Designing a minibinder against a death-on-curing family toxin

The binder covers a largely helical surface of its target, a Staphylococcaceae death-on-curing family toxin from a type II toxin-antitoxin system. Nonpolar side chains fill the middle of this surface, with polar and charged ones around them.

Target sequence: MTIESPKQEVYGRELYPTLKLKAANLYRNIIIKHIFFNGNKRTAVNALYVFLRLNGVTLTVGPDEFTEYTVRVATDKIEEKEIAEWLALHTKCTD

Starting design, an 88-residue minibinder: SSESRRERIVERIIEIGQRIKIDDEEVRIALRRLIVSAVKAAMARDVRGIDHAIETFEALRDAPYVSPSLKSSLSEIISLLEEAREMS

This is the structural model for those sequences.
């Protein structure tokens, strides 16, 4: 965790951790609870992207790594909290 | 008929989606893809897909930085999807 944006982190600290958990919940539900739905992984990617960008957050990984992670979430049934931790490492505030 | 009503519901969802103003082209395209996926589920009477779409749009609507205009559009889309679900 860096210290270079204390106002942004203090202002949005409670909302930002909650935002990542909400993003993880949305993304995981699409991938896992609807695993037999055709196109669920693409839908999960689109939903997560829209959710994060509408809330000032940008993914820092490229499409190939994101796709690979999405497949791993489906295969390994990665838990919501672990996804939120992954998002913490692979997102930044959009400015 | 119920088929005709489903078609009108879908047409209304598409119309709302086309009116949504988002400056970021990539976000606009991704949101439109989510709307298309929801429309396909509604037309196919895919209850699981409809429920999924409702949950997705509720999460987007309820996020803290979504504009009032977008919240209103998403609420309309959600209500229309709920109607389509009840008919399925």
């Amino acid at each position: 965790m860096t210290i270079e944006s204390p106002k942004q982190e203090v202002y949005g600290r409670e909302l930002y951790p909650t935002l990542k958990l909400k993003a993880a919940n949305l993304y995981r539900n699409i991938i896992i609870k609807h695993i037999f739905f055709n196109g669920n992984k693409r839908t999960a990617v689109n939903a997560l992207y829209v959710f994060l960008r509408l809330n000032g957050v940008t993914l820092t990984v490229g499409p190939d790594e994101f796709t690979e992670y999405t497949v791993r979430v489906a295969t390994d049934k990665i838990e919501e909290k672990e996804i939120a931790e992954w998002l913490a490492l692979h997102t930044k505030c959009t400015d | 008929s119920s088929e005709s009503r489903r078609e009108r519901i879908v047409e209304r969802i598409i119309e709302i989606g086309q009116r949504i103003k988002i400056d970021d082209e990539e976000v606009r395209i991704a949101l439109r893809r989510l709307i298309v996926s929801a429309v396909k589920a509604a037309m196919a009477r895919d209850v699981r897909g409809i429920d999924h779409a409702i949950e997705t749009f509720e999460a987007l609507r309820d996020a803290p930085y979504v504009s009032p205009s977008l919240k209103s559009s998403l609420s309309e889309i959600i209500s229309l999807l709920e109607e389509a679900r009840e008919m399925s």

The target's nonpolar patch includes Leu26, Ala47, Val50, Phe51 and Leu54, bordered by Asn46, Tyr49, Arg53 and Asn55. The binder meets it mainly through its second and third helices and the loop after the third. All structures and binding effects described here are computed, not measured. Mutations are always in the binder, and each mutant is built from and compared with the best design so far.

Mutant 1. R33S with T56S is predicted to be harmful. In helix 2, Ser33 hydrogen-bonds to the target's Asn46, where arginine had packed. In helix 3, Ser56 lacks threonine's methyl group and only grazes the target's Leu26. The binder's Tyr65 also loses its backbone hydrogen bond to target Asn55. The new bond may not repay these losses, and the starting design stays.

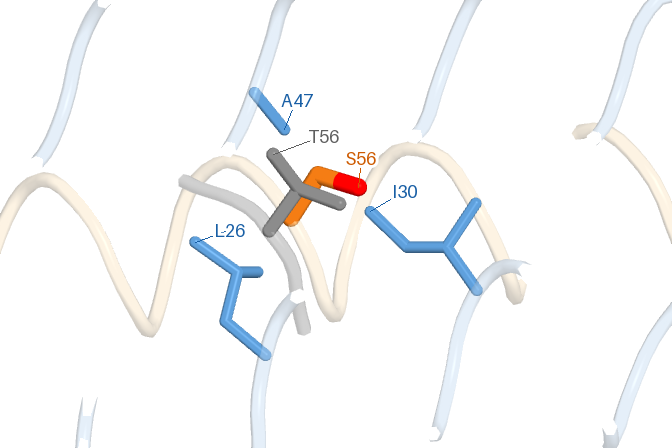
T56S near target Leu26, Ile30 and Ala47, with the old side chain gray, the new one orange and target residues blue, as in the other close-ups. In every panel, a dashed line is a polar contact in that particular model; a bond that most other predictions lack is treated as absent in the text.

Mutant 2. A63T and L70I together are predicted to be harmless, though no improvement. Thr63, in the loop, keeps alanine's contact with target Phe51 and adds a hydrogen bond to Asn55. However, the binder's Ile70, in helix 4, and Val27 both let go of target Leu54. Gain and loss may cancel, and neither mutation is kept.

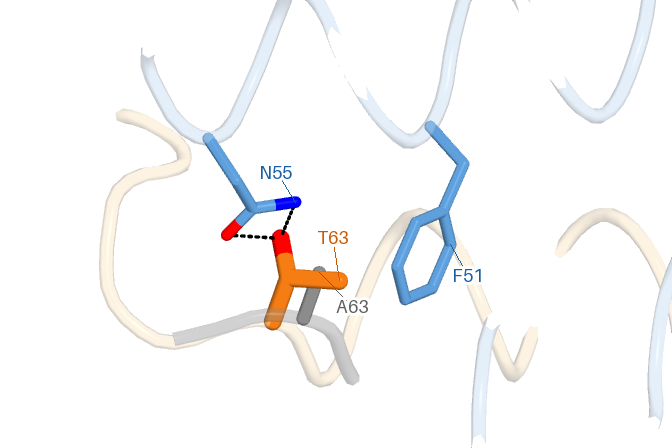
A63T beside target Phe51 and Asn55.

Mutant 3. Combining D24S with L60F is predicted to be helpful. Ser24, in a loop, gives up the salt bridge to target Arg53. In helix 3, Leu60 touched the target's Val50 and Phe51, while Phe60 also reaches Ala47 and Leu54, and neighboring contacts rearrange. Fuller coverage of the nonpolar patch is a plausible cause, although the mutations are not tested separately. Both are carried forward.

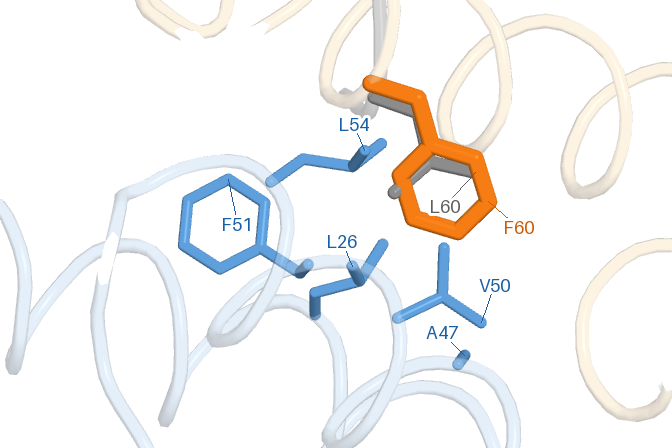
L60F among target Leu26, Ala47, Val50, Phe51 and Leu54.

Mutant 4. A30G plus L34N is predicted to be very harmful, leaving no reliable binding arrangement. From helix 2, Ala30 had rested on the target's Asn46, and Leu34 on its Thr43, Asn46, Ala47 and Val50. Glycine tends to loosen helices and asparagine is a polar substitute for leucine, so either could be responsible. Both are discarded.

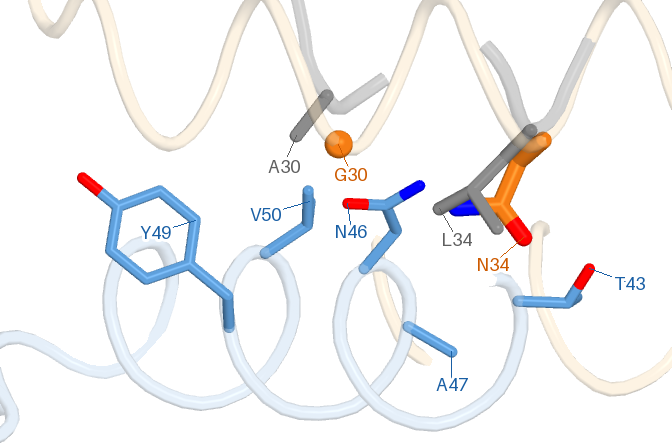
L34N and A30G in an overlay of the designs, near target Thr43, Asn46, Ala47, Tyr49 and Val50.

Mutant 5. E26G with F60I is predicted to be harmless, making little difference. Gly26, in helix 2, loses the hydrogen bond and most packing with target Tyr49, and Ile60 retains only target Val50. Meanwhile, the binder's Val27 regains target Leu54 and its His52 hydrogen-bonds to target His34, though other contacts fade. Such shifts may compensate, and the ring at 60 is apparently not essential. Neither mutation is retained.

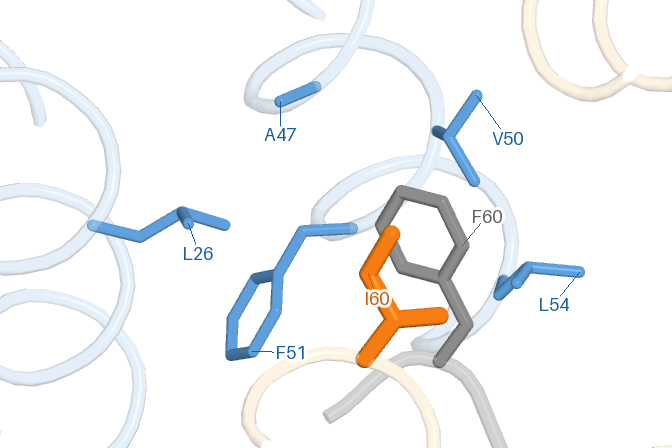
F60I with target Leu26, Ala47, Val50, Phe51 and Leu54.

Mutant 6. The pair S4A and G17K is predicted to be helpful. Both positions lie in helix 1, without lasting target contact before or after, so the interface offers no explanation. Alanine and lysine favor helices more than serine and glycine do, which may steady the binder's fold. This becomes the best design so far.

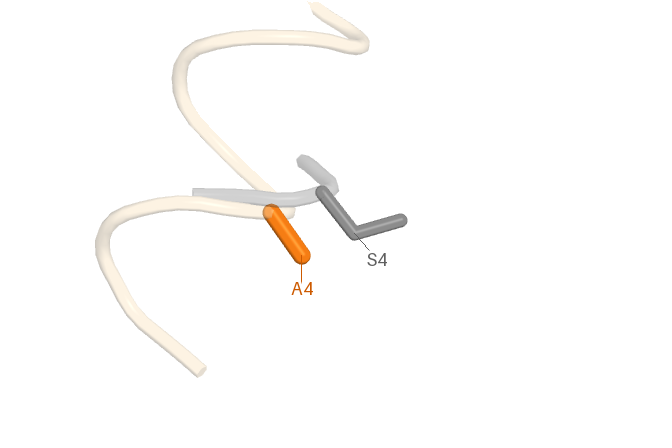
S4A, with no target residue near enough to be drawn.

Mutant 7. E26M alongside A59E is predicted to be harmful. Met26 still lies against target Tyr49 but loses glutamate's hydrogen bond. Glu59, in helix 3, keeps alanine's contact with target Phe51 and adds a salt bridge to Lys22. Since mutant 5 tolerated losing the Tyr49 bond, a charge beside the nonpolar patch is one possible cost. The pair is dropped.

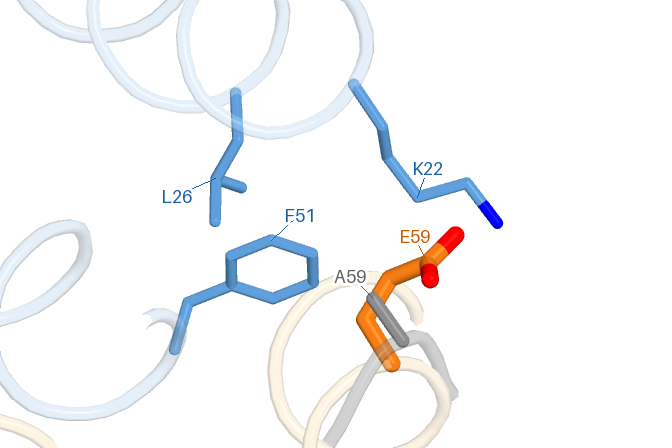
A59E near target Lys22, Leu26 and Phe51.

Mutant 8. For A30L with S37Q, both in helix 2, the effect is predicted to be severely harmful. The binder sits differently: Leu30 meets target Ile3, whereas alanine met Asn46, and Gln37 loses serine's faint contact with target Phe36 and Thr43. Leucine may be too bulky for the original fit. Neither mutation is kept.

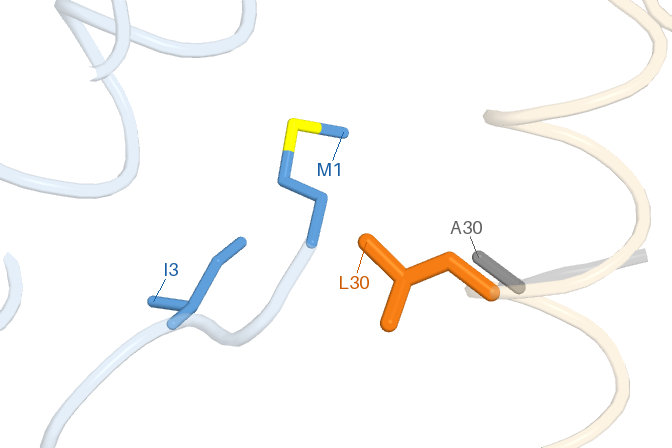
A30L with the designs superimposed, showing target Met1 and Ile3.

Mutant 9. E26I and G49F are jointly predicted to be very harmful. Ile26 packs against target Tyr49 without glutamate's hydrogen bond. In helix 3, Phe49 presses on the target's Ile35 and Phe36, which glycine hardly reached, and the binder's Ser37 joins it on Phe36. These contacts do not explain so large a setback, and the mutant is set aside.

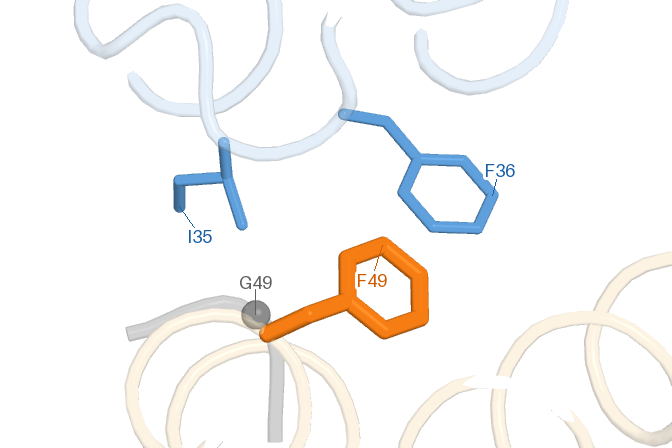
G49F beside target Ile35 and Phe36.

Mutant 10. S24D with Y65K is predicted to be harmless but brings no gain. Asp24 restores the salt bridge to target Arg53. Lys65, in the loop, loses tyrosine's backbone hydrogen bond to target Leu54 and its packing along Leu54, Asn55 and Gly56. The changes may offset each other, or both may matter little. The best design so far stands.

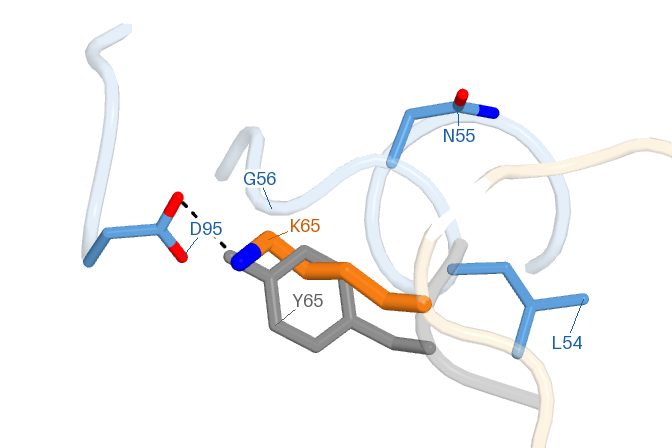
Y65K near target Leu54, Asn55, Gly56 and Asp95.

Mutant 11. L34H combined with F60Y is predicted to be strongly harmful. The binder changes position, His34 holds none of leucine's contacts, and Tyr60 touches only target Val50. Both mutations bring polar groups to the nonpolar patch, where shedding water is likely to be costly. Neither goes forward.

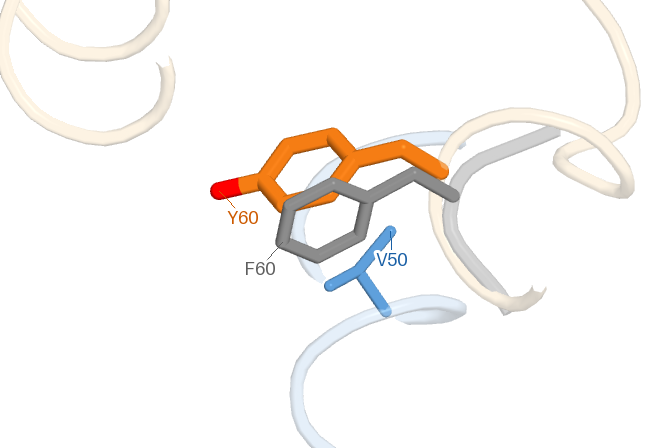
F60Y with the designs superimposed, showing target Val50.

Mutant 12. With E26D and R48Y, the change is predicted to be harmless, leaving things about level. The shorter Asp26 preserves both packing and hydrogen bonding with target Tyr49. In helix 3, Tyr48 loses arginine's hydrogen bond to the backbone of target Lys33, while the binder's Ser24 gains one to target Arg53. These peripheral bonds seem exchangeable. The mutant is not adopted.

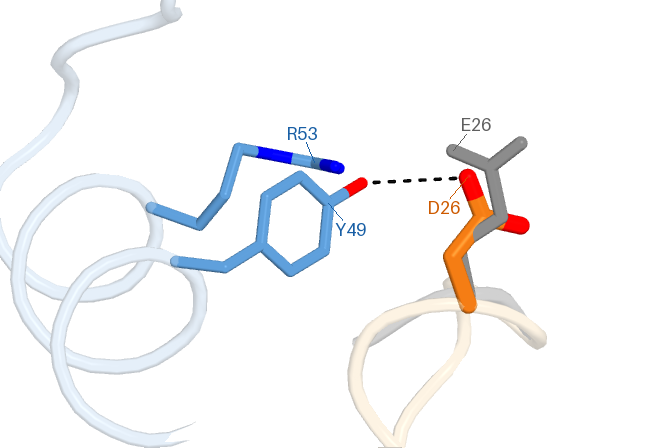
E26D beside target Tyr49 and Arg53.

Mutant 13. L34F, E55V and Y65R together are predicted to be very harmful. Phe34 keeps the target's Asn46 and Ala47 but loses Thr43 and Val50. Val55, in helix 3, loses glutamate's faint contact with target Lys22 and Asn25. Arg65 trades tyrosine's backbone bond to target Leu54 for bonds to Tyr11 and Asn55 and a salt bridge to Asp95. A poor fit at 34 is plausible, as the binder's nearby Val27 and Ala30 also lose contacts. All are discarded.

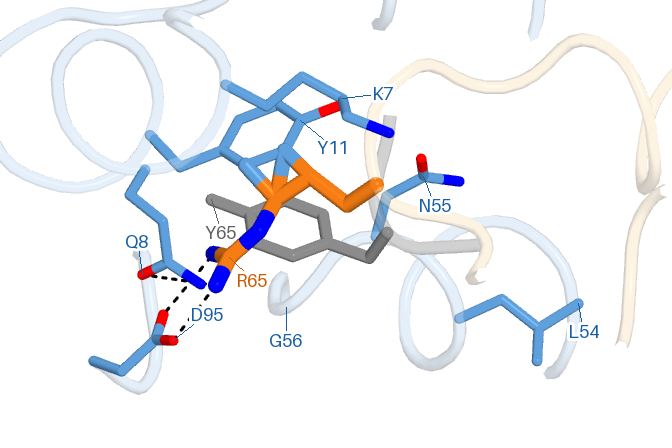
Y65R with the designs superimposed, near target Tyr11, Leu54, Asn55, Gly56 and Asp95.

Mutant 14. The combination of A59S, P64Q and Y65R is predicted to be helpful. Ser59 stays against target Phe51, as alanine did. In the loop, Gln64 keeps proline's packing on target Asn55 and adds a backbone hydrogen bond, perhaps because the backbone is freer without proline's ring. Arg65 preserves the backbone bond to target Leu54 and packs only on Gly56. The new bond may help, but credit cannot be divided. All three are carried forward.

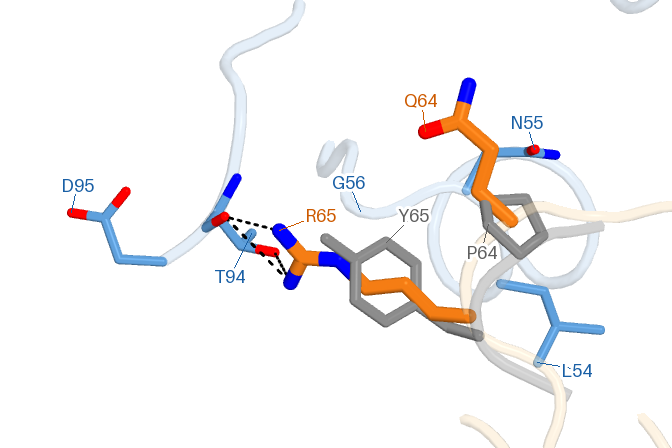
Y65R and P64Q near target Leu54, Asn55, Gly56, Thr94 and Asp95.

Mutant 15. R33H, F60W and R65A are together predicted to be severely harmful, and no convincing complex emerges. Previously, Arg33 just brushed target Asn46, Phe60 covered the nonpolar patch, and Arg65 bonded to the backbone of target Leu54. Tryptophan may be too large for the site, although the other mutations could contribute. None is kept.

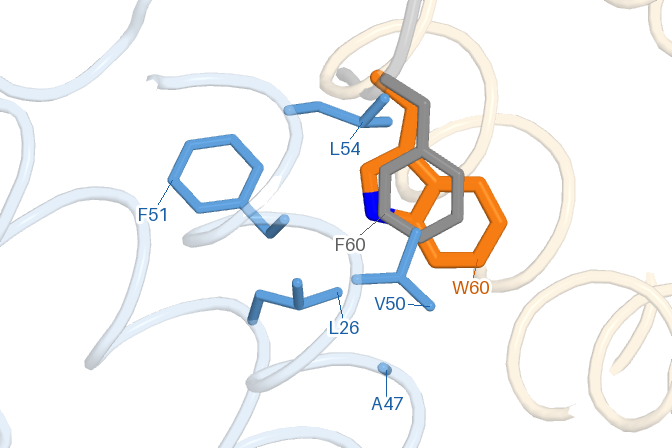
F60W among target Leu26, Ala47, Val50, Phe51 and Leu54.

Mutant 16. R48K with F60R is also predicted to be very harmful, with no dependable placement of the binder. Arg48 had bonded to the backbone of target Lys33, but mutant 12 tolerated losing that bond. Suspicion therefore falls on Arg60, which would put a charge where phenylalanine lay against the target's Ala47, Val50, Phe51 and Leu54. Both mutations are dropped.

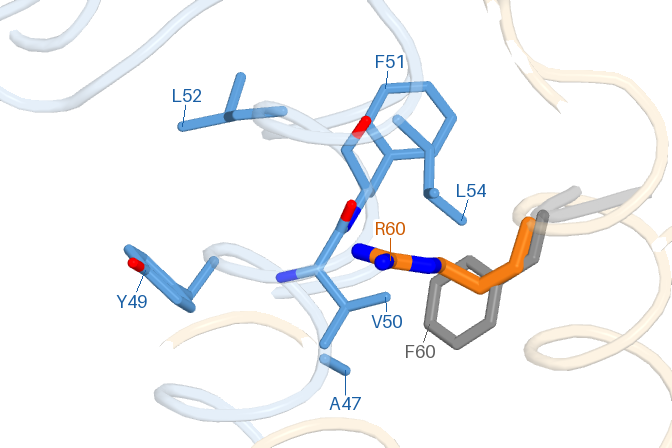
F60R in an overlay of the designs, near target Ala47, Val50, Phe51 and Leu54.

The best design overall is mutant 14, which carries S4A, G17K, D24S, A59S, L60F, P64Q and Y65R. It is predicted to be a large improvement on the start, with a confidently modelled interface.

Final sequence: SSEARRERIVERIIEIKQRIKIDSEEVRIALRRLIVSAVKAAMARDVRGIDHAIETFESFRDAQRVSPSLKSSLSEIISLLEEAREMS

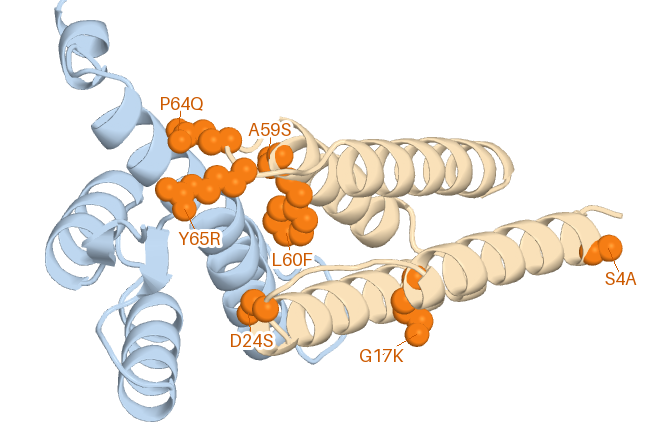
The whole final complex, with the target pale blue, the binder pale orange and side chains that differ from the start as orange spheres.

Against this target, the predictions favor well-fitted nonpolar side chains over the patch formed by Ala47, Val50, Phe51 and Leu54. In the binder, that means leucine at 34 and phenylalanine at 60, where leucine and isoleucine also appear workable, supported by Val27 and a small alanine at 30 against target Asn46. They also favor a loop at 64 and 65 that makes backbone hydrogen bonds to target Asn55 and Leu54, and helix-friendly residues in helix 1.

At the rim, the binder's Thr56 suits target Leu26, and alanine or serine at 59 suits target Phe51. Position 26, facing target Tyr49, accepts glutamate, aspartate or even glycine, whereas methionine and isoleucine appear only in poorer mutants. Extra salt bridges bring no dependable predicted gain. With the caution that mutations always came in groups, the predictions argue against asparagine, histidine or phenylalanine at 34, glycine or leucine at 30, and tyrosine, tryptophan or arginine at 60.